Mutational analysis of a nanobody against a Parcubacteria Nudix hydrolase domain-containing protein

The target is a Nudix hydrolase domain-containing protein from the Parcubacteria group: MITPSLSDLDQIRNAGFRPQIVGCLLADKKILFVYKKEHELWQLPQGGIDNKETLEQAFFREMAEELGAELVISISKELQVVGEDEMKFSAAKQGSRELKNDAGKEIFMVGKKYFFVAVQVKAEVFDLANSEFNDFEWSTFEEAEKLCKKIYQHEKKRVTLKALGQLQTSGLL

The starting nanobody, numbered sequentially rather than by an antibody scheme, is: QVQLQESGGGLVQAGGSLRLSCAVSGISVSTADMYWYRQAPGKQRELVAIILDIGLSIYADSAKGRFTISRDNTKNTVYLQMDNLKPEDTAVYYCNAEKGGVQYWGQGTQVTVSS

A model of the two together, with the target as the first chain:
């Protein structure tokens, strides 16, 4: 997969999609899932790519914000985009959220474009004290599939299953 | 030969400000990951701030909102601006560079914050 350029990311916004990263943090053929008790939700760490921000910048910013600055030291600099998923909202949800391009023009938001970003991490150093999550699990592919069945949000479940499939096909998970 | 030299430490009253500098030679600060760590007496060295080669700044919780890491590529220098200093910020501050899997350390500069 080719990493999208700043121009590619802004073309995605001009087409009505908010670009997003999905963090596929890997150690020993396991992937990191995180749990937020407030929403009773297991998920892959993820977040939006801000205007004028490269995919790499967004990845490290989101990982530091969600999982703590110390984890960033353990992340390999070799990021790999292993797949993507473009998800259009139902008609009732379209336009309900703000989206602007890099020039500041308001765009009618119709959905999200996810990029699955795989990276190797040293699993031995992980502390939730500096994260917004209450729990975590390093999951095999089979364990991750079971966690995905607990994701009640249809769109998030679909995106997560697609990410796992791409990782397995690539031999990473 | 890579060298990192910290400066700008000293004694300051609580609530005050200091700007630390790390002058780097032998590698470019624009192509390395640059770090500030600190170590108080009897404590383990802890991360304060990072500026990645891609330009992203990341802060430990103790530094967020008070400290700012930056770099000047023309002077090949990294800075740590420290505002609203507290006695618990008293420590030796170390500059660290990582490039190509190799780490380089400065000798440190003392910051002492009086109450």
């Amino acid at each position: 997969m080719i990493t999208p350029s700043l121009s590619d990311l802004d073309q995605i916004r001009n087409a009505g999609f908010r670009p997003q990263i999905v963090g596929c943090l890997l150690a020993d053929k396991k992937i990191l899932f995180v749990y937020k008790k407030e929403h009773e939700l297991w998920q892959l760490p993820q977040g939006g790519i801000d205007n004028k921000e490269t995919l790499e910048q967004a990845f490290f910013r989101e990982m530091a914000e969600e999982l703590g600055a110390e984890l960033v030291i353990s992340i390999s600099k070799e990021l790999q985009v292993v797949g993507e998923d473009e998800m259009k909202f139902s008609a009732a949800k379209q336009g309900s959220r703000e989206l602007k391009n890099d020039a500041g023009k308001e765009i009618f938001m119709v959905g999200k474009k996810y990029f699955f970003v795989a990276v190797q991490v040293k699993a031995e150093v992980f502390d939730l004290a500096n994260s917004e999550f209450n729990d975590f699990e390093w999951s095999t592919f089979e364990e991750a599939e079971k966690l995905c069945k607990k994701i009640y949000q249809h769109e998030k479940k679909r995106v997560t299953l697609k990410a796992l499939g791409q990782l397995q096909t690539s031999g990473l998970l | 030969q890579v060298q990192l030299q910290e400066s700008g430490g000293g004694l300051v009253q609580a609530g005050g400000s200091l700007r630390l500098s790390c002058a780097v030679s032998g590698i470019s600060v624009s192509t390395a990951d640059m770090y500030w760590y600190r170590q108080a007496p009897g404590k383990q060295r802890e991360l304060v701030a990072i500026i990645l080669d891609i330009g992203l700044s990341i802060y430990a919780d103790s530094a967020k909102g008070r400290f700012t890491i930056s770099r000047d590529n023309t002077k090949n220098t990294v800075y740590l601006q420290m505002d609203n200093l507290k006695p618990e910020d008293t420590a030796v501050y170390y500059c660290n560079a990582e490039k190509g899997g190799v780490q380089y350390w400065g000798q440190g500069t003392q910051v002492t914050v009086s109450s």

All structures and outcomes described here come from computation, and no affinity has been measured.

The first candidate, Ile54Trp/Leu56Tyr, is predicted to destabilize the complex greatly. In the starting design these CDR2 residues lie along a target helix. Ile54 rests against the target's Glu56 and Gln57, with a backbone hydrogen bond to the latter, and Leu56 meets its Phe60 and Arg61. The double mutant cannot be placed reliably, possibly because the larger rings crowd this surface.

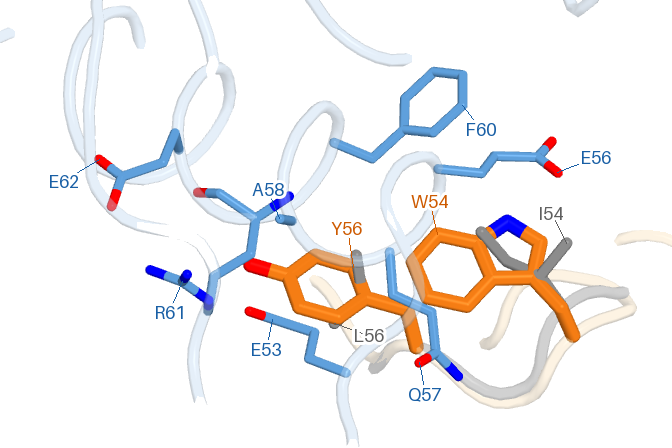
Ile54Trp/Leu56Tyr overlaid on the earlier pose near target Glu56, Gln57, Phe60 and Arg61, with old side chains gray, new ones orange and target residues blue. Throughout, dashed lines are the polar contacts of just the one model drawn; some don't hold up in repeat predictions, and the text doesn't count them.

Tyr35Gln/Leu52Phe is strongly disfavored by the calculation. Tyr35 in CDR1 only grazes target Ile73, while Leu52 in CDR2 makes a nonpolar contact with target Phe60. No dependable binding geometry emerges for the pair. Either a polar amide beside isoleucine or a rigid ring in place of leucine could be responsible.

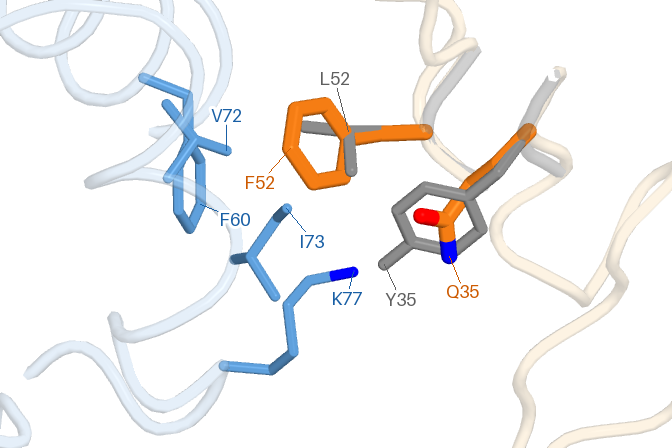
Leu52Phe/Tyr35Gln overlaid on the earlier pose, with target Phe60, Val72, Ile73 and Lys77.

Tyr35Ile is expected to make little difference. Isoleucine settles against target Ile73 more fully than tyrosine does, and the binder's Ile50 and Leu52 pick up target Ile73 and Val72, respectively. Meanwhile, framework residues Leu47 and Asp61 lose contact with target Ala69 and Asn130. The gains and losses may cancel, and the starting design remains the current lead.

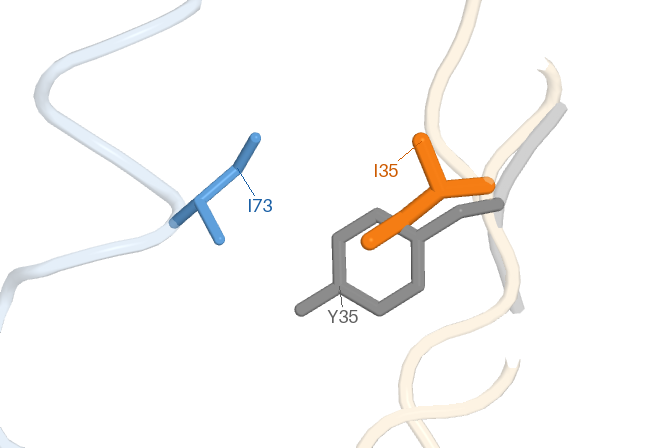
Tyr35Ile beside target Ile73.

For Asp53Thr/Ile54Ala, the prediction is a much less stable complex. These CDR2 mutations remove the carboxylate that forms a salt bridge with target Lys77 and shorten the side chain lying on target Glu56 and Gln57. The resulting orientation is uncertain, and the effect of the lost charge cannot be separated from that of the lost bulk.

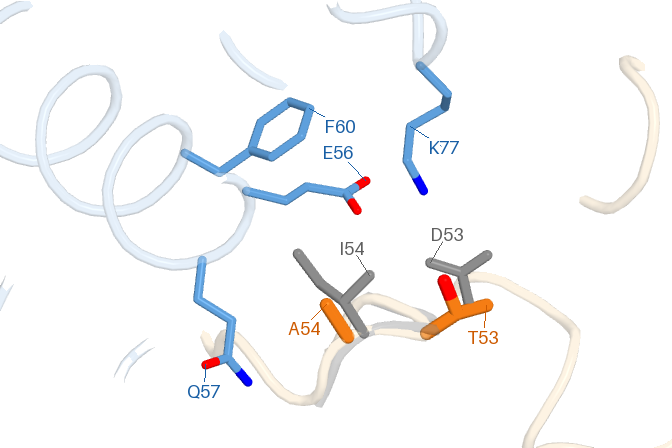
Ile54Ala/Asp53Thr overlaid on the earlier pose, with target Glu56, Gln57, Phe60 and Lys77.

Lys99Tyr is predicted to stabilize the complex and becomes the current lead. Neither lysine nor tyrosine at this CDR3 position touches the target consistently, and the binder's Asp61 loses its contact with target Asn130. The contacts therefore do not explain the gain, which might be an indirect effect of loop shape or charge.

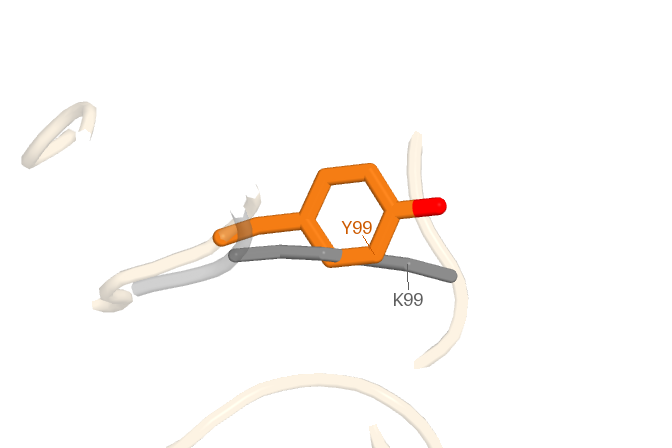
Lys99Tyr, with no target residue close enough to be drawn.

Asp33Asn/Tyr59Leu, made on this new lead, is expected to hurt considerably. Asp33 in CDR1 forms a salt bridge with target Lys77, whereas Tyr59 in CDR2 just brushes target Ala69. The candidate has no well-defined placement. Asparagine keeps the size of aspartate but lacks its charge, making the lost ion pair a plausible cause, although Tyr59Leu may contribute.

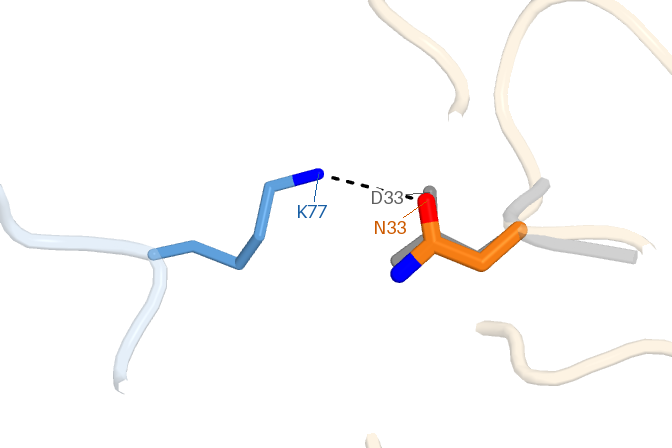
Asp33Asn beside target Lys77.

The calculation favors Leu52Met/Gln103Asn, and both mutations are carried forward. Met52 keeps leucine's contact with target Phe60 and also reaches target Lys77. Its flexible, unbranched chain may fit between the aromatic ring and the hydrocarbon part of the lysine better than leucine or the phenylalanine tried earlier. Position 103 in CDR3 makes no persistent target contact in either form, but an indirect contribution cannot be excluded.

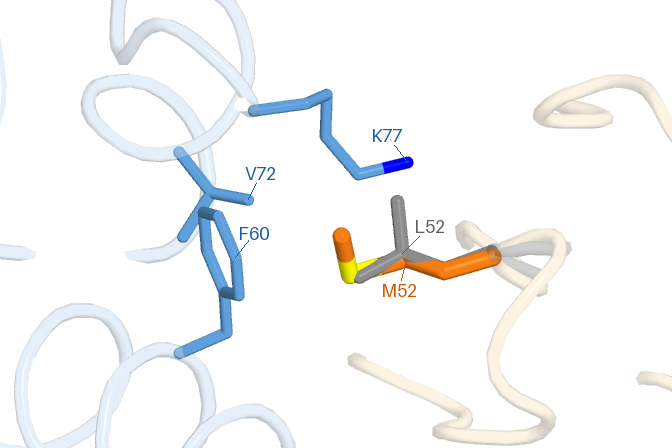
Leu52Met with target Phe60, Val72 and Lys77.

Ile58Tyr is predicted to destabilize the complex severely. In the current lead, Ile58 of CDR2 sits against a compact nonpolar patch formed by target Ala64, Ala69 and Val72. With tyrosine there, the model finds no trustworthy arrangement of the two proteins. This single mutation suggests that the patch suits a branched aliphatic side chain and cannot accommodate a long ring with a polar tip.

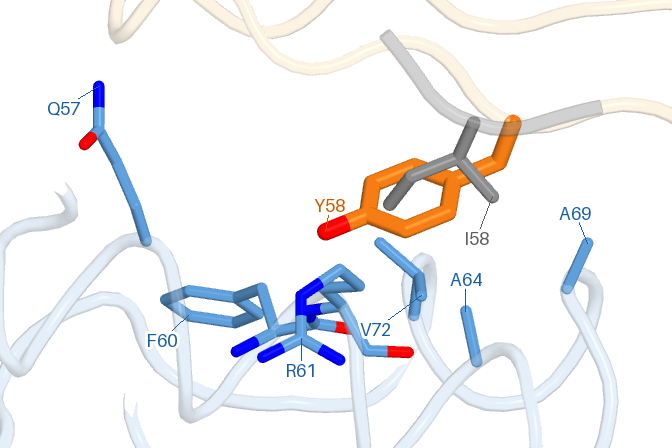
Ile58Tyr with target Gln57, Phe60, Arg61, Ala64, Ala69 and Val72.

Asp53Ser/Gly55Asp is expected to help and becomes the current lead. Ser53 gives up the salt bridge to target Lys77 and has no lasting contact of its own. Asp55 lightly touches target Gln57, where glycine made no regular contact, and the binder's Asp61 regains target Asn130. These small additions do not clearly account for the gain, and the CDR2 loop may simply prefer the relocated charge. The salt bridge from position 53 is evidently dispensable here, which casts more suspicion on Ile54Ala in the earlier Asp53Thr/Ile54Ala candidate.

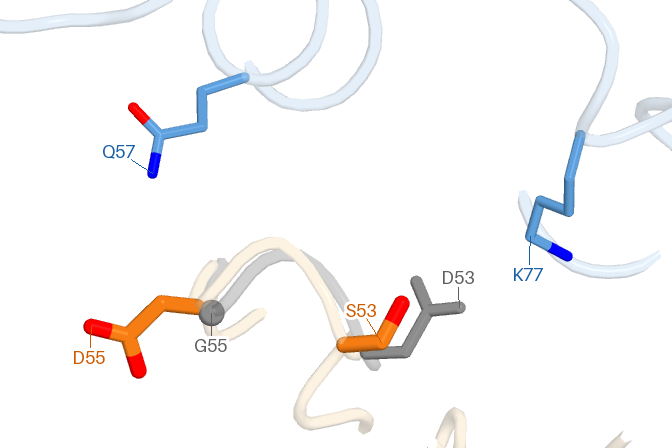
Asp53Ser/Gly55Asp with target Gln57 and Lys77.

Ile50Met/Leu56Met is heavily disfavored by the calculation. Met56 touches the same target residues that Leu56 does in the current lead, namely Gln57, Phe60 and Arg61. Met50, also in CDR2, loses isoleucine's contact with target Val72 and only skims Ile73, and the binder's Asp61 again separates from target Asn130. Poorer packing at position 50 is the more visible change, though the two mutations are not tested apart.

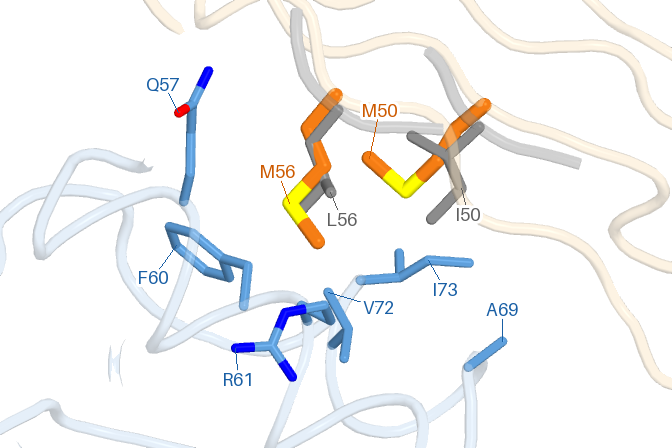
Leu56Met/Ile50Met with target Gln57, Phe60, Arg61, Ala69, Val72 and Ile73.

A large loss of stability is predicted for Ile50Val/Ile54Asn. Valine shortens the side chain that meets target Val72, and asparagine puts a polar amide where isoleucine lies on target Glu56 and Gln57. The binder's position is no longer well determined. Both mutations reduce nonpolar surface, which may leave too little to seat CDR2.

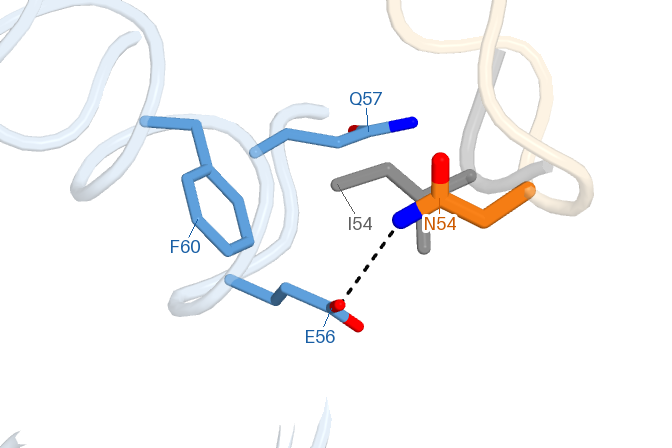
Ile54Asn with target Glu56, Gln57 and Phe60.

Ser57Thr/Gly101Lys leaves the predicted stability essentially unchanged. Neither position 57 in CDR2 nor position 101 in CDR3 engages the target steadily, before or after mutation. This is consistent with their tolerating an extra methyl group and a long charged side chain. The pair is not retained.

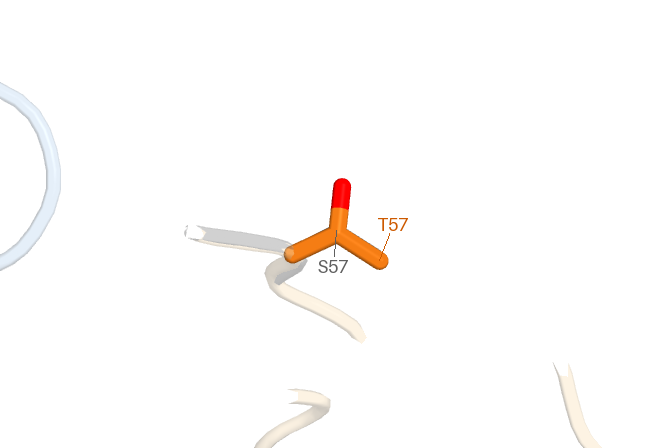
Ser57Thr, with no target residue close enough to be drawn.

Ile54Phe/Glu98Lys is expected to hurt substantially. Phe54 preserves the contacts with target Glu56 and Gln57, including the backbone hydrogen bond, and extends to Phe60 and Lys77. In CDR3, however, the current lead's Glu98 forms a salt bridge with target Lys77, and Lys98 exchanges this for a hydrogen bond to the backbone of target Ile73. The contact between binder Asp61 and target Asn130 also disappears. Reversing the charge near a target lysine may outweigh anything the ring adds, but the ring itself could also fit poorly.

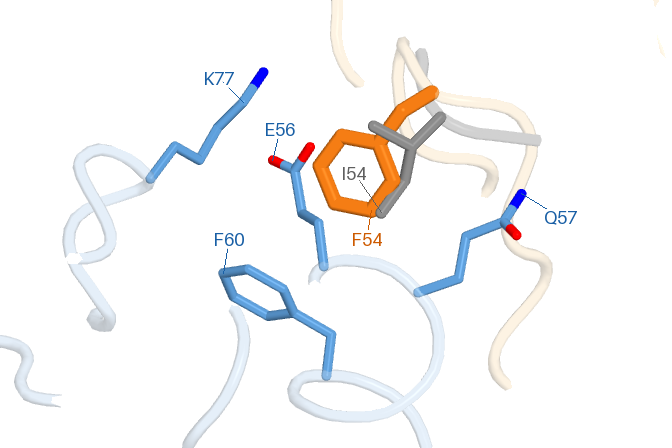
Ile54Phe with target Glu56, Gln57, Phe60 and Lys77.

The calculation strongly disfavors Leu56Asn/Tyr59Glu. Asparagine replaces the hydrophobic side chain covering target Gln57, Phe60 and Arg61, while glutamate introduces a charge where tyrosine has marginal contact with target Ala69. No convincing model of the complex results. A short amide is probably a poor partner for the target's Phe60, and the acid may add a penalty of its own.

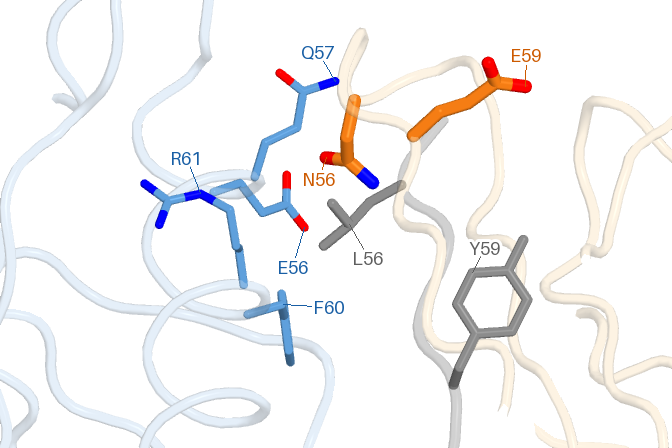
Leu56Asn/Tyr59Glu overlaid on the earlier pose, with target Glu56, Gln57, Phe60 and Arg61.

Ile54Asn/Asp55Tyr is predicted to destabilize the complex markedly. The mutations replace the isoleucine on target Glu56 and Gln57 and the aspartate at the edge of Gln57, leaving the binding mode unresolved. Both candidates containing Asn54 behave this way, which points to a preference for a nonpolar residue there, although each carries another mutation.

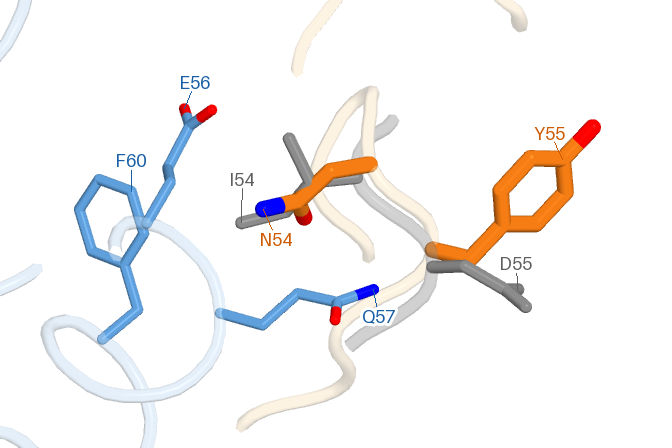
Ile54Asn/Asp55Tyr with target Glu56, Gln57 and Phe60.

With Asp33Tyr/Glu98Asp, the complex is expected to be far less stable. Both original residues form salt bridges with target Lys77. Tyrosine removes the charge at position 33, and aspartate keeps it at position 98 but on a shorter chain. The model cannot settle on an orientation, perhaps because neither replacement holds the lysine as before.

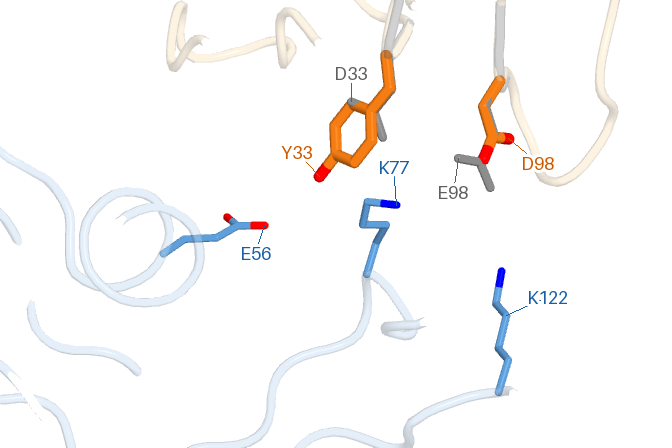
Asp33Tyr/Glu98Asp overlaid on the earlier pose, with target Glu56, Lys77 and Lys122.

Asp33Glu/Leu56Phe is disfavored by a wide margin in the calculation. Glu33 remains acidic, yet the salt bridge with target Lys77 gives way to a glancing contact. Phe56 still meets target Gln57 and Arg61 but no longer Phe60. Each mutation keeps the general chemistry of its position while losing an interaction, suggesting that length and shape matter as well as charge and hydrophobicity.

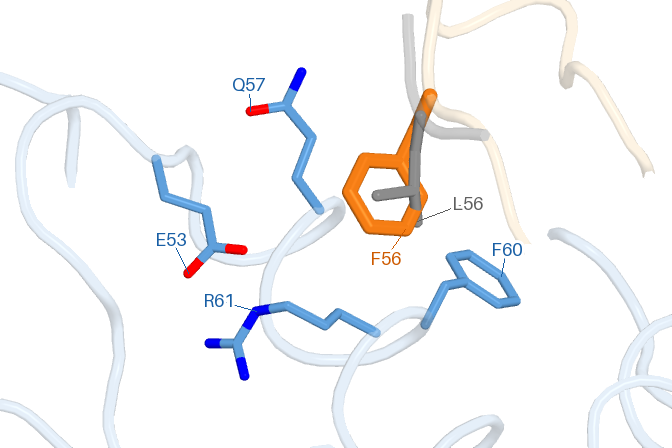
Leu56Phe with target Glu53, Gln57, Phe60 and Arg61.

Leu56Ala is expected to hurt greatly. Alanine retains contact with target Gln57 but falls short of Phe60 and Arg61. The binder's Ile58 moves into contact with target Phe60, apparently without making up the loss. Because this mutation stands alone, it shows directly that the prediction depends on the leucine side chain.

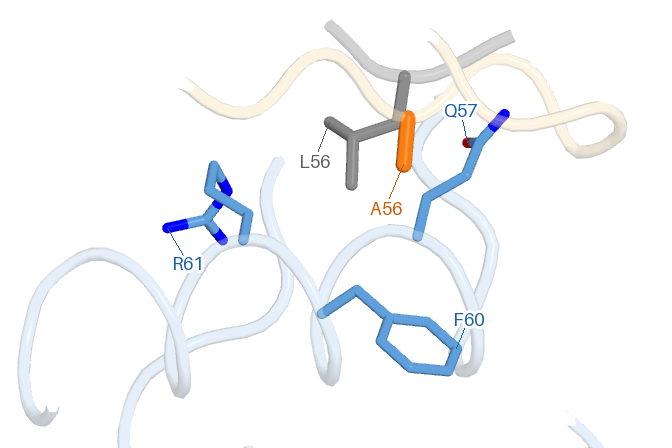
Leu56Ala with target Gln57, Phe60 and Arg61.

The best design overall carries Leu52Met/Asp53Ser/Gly55Asp/Lys99Tyr/Gln103Asn. It is predicted to form a far more stable complex than the starting nanobody, with a confidently modelled interface.

Its sequence is: QVQLQESGGGLVQAGGSLRLSCAVSGISVSTADMYWYRQAPGKQRELVAIIMSIDLSIYADSAKGRFTISRDNTKNTVYLQMDNLKPEDTAVYYCNAEYGGVNYWGQGTQVTVSS

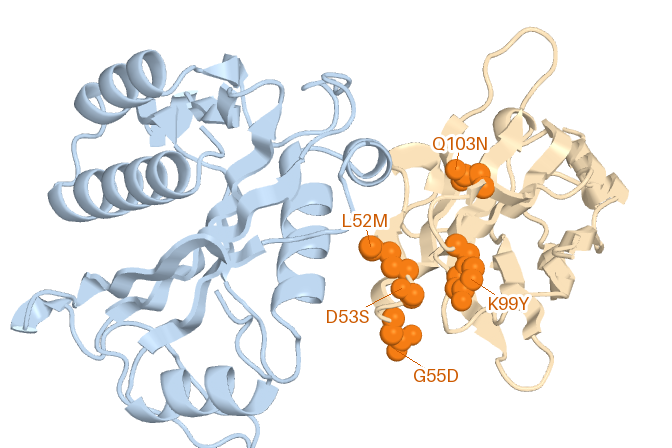
The whole final complex, with the target pale blue, the binder pale orange and side chains that differ from the start shown as orange spheres.

Taken together, the predictions favor a binder that lays aliphatic CDR2 side chains across the target's helical surface. Leu56 covers target Gln57, Phe60 and Arg61, and Ile58 fits target Ala64, Ala69 and Val72. These two have the clearest support, from single mutations. Paired mutations also point to Ile50 on target Val72, flexible Met52 on target Phe60 and Lys77, and Ile54 on target Glu56 and Gln57, where it adds a backbone hydrogen bond. The framework completes the modelled interface, with Tyr37 on target Ile73, Leu47 on target Ala69, Glu70 and Ile73, and Asp61 on target Asn130.

At the target's loop residue Lys77, the predictions favor acids of suitable reach, aspartate at binder position 33 and glutamate at 98, while position 53 can do without its charge. Tyr99 is favored for reasons the contacts do not reveal. The calculations argue against shrinking Leu56 or placing tyrosine at 58. With less certainty, since the mutations come in pairs, they also argue against aromatic residues at 52, 54 or 56, small or polar residues at 54, replacing Ile50, and altering the charge or length of Asp33 and Glu98.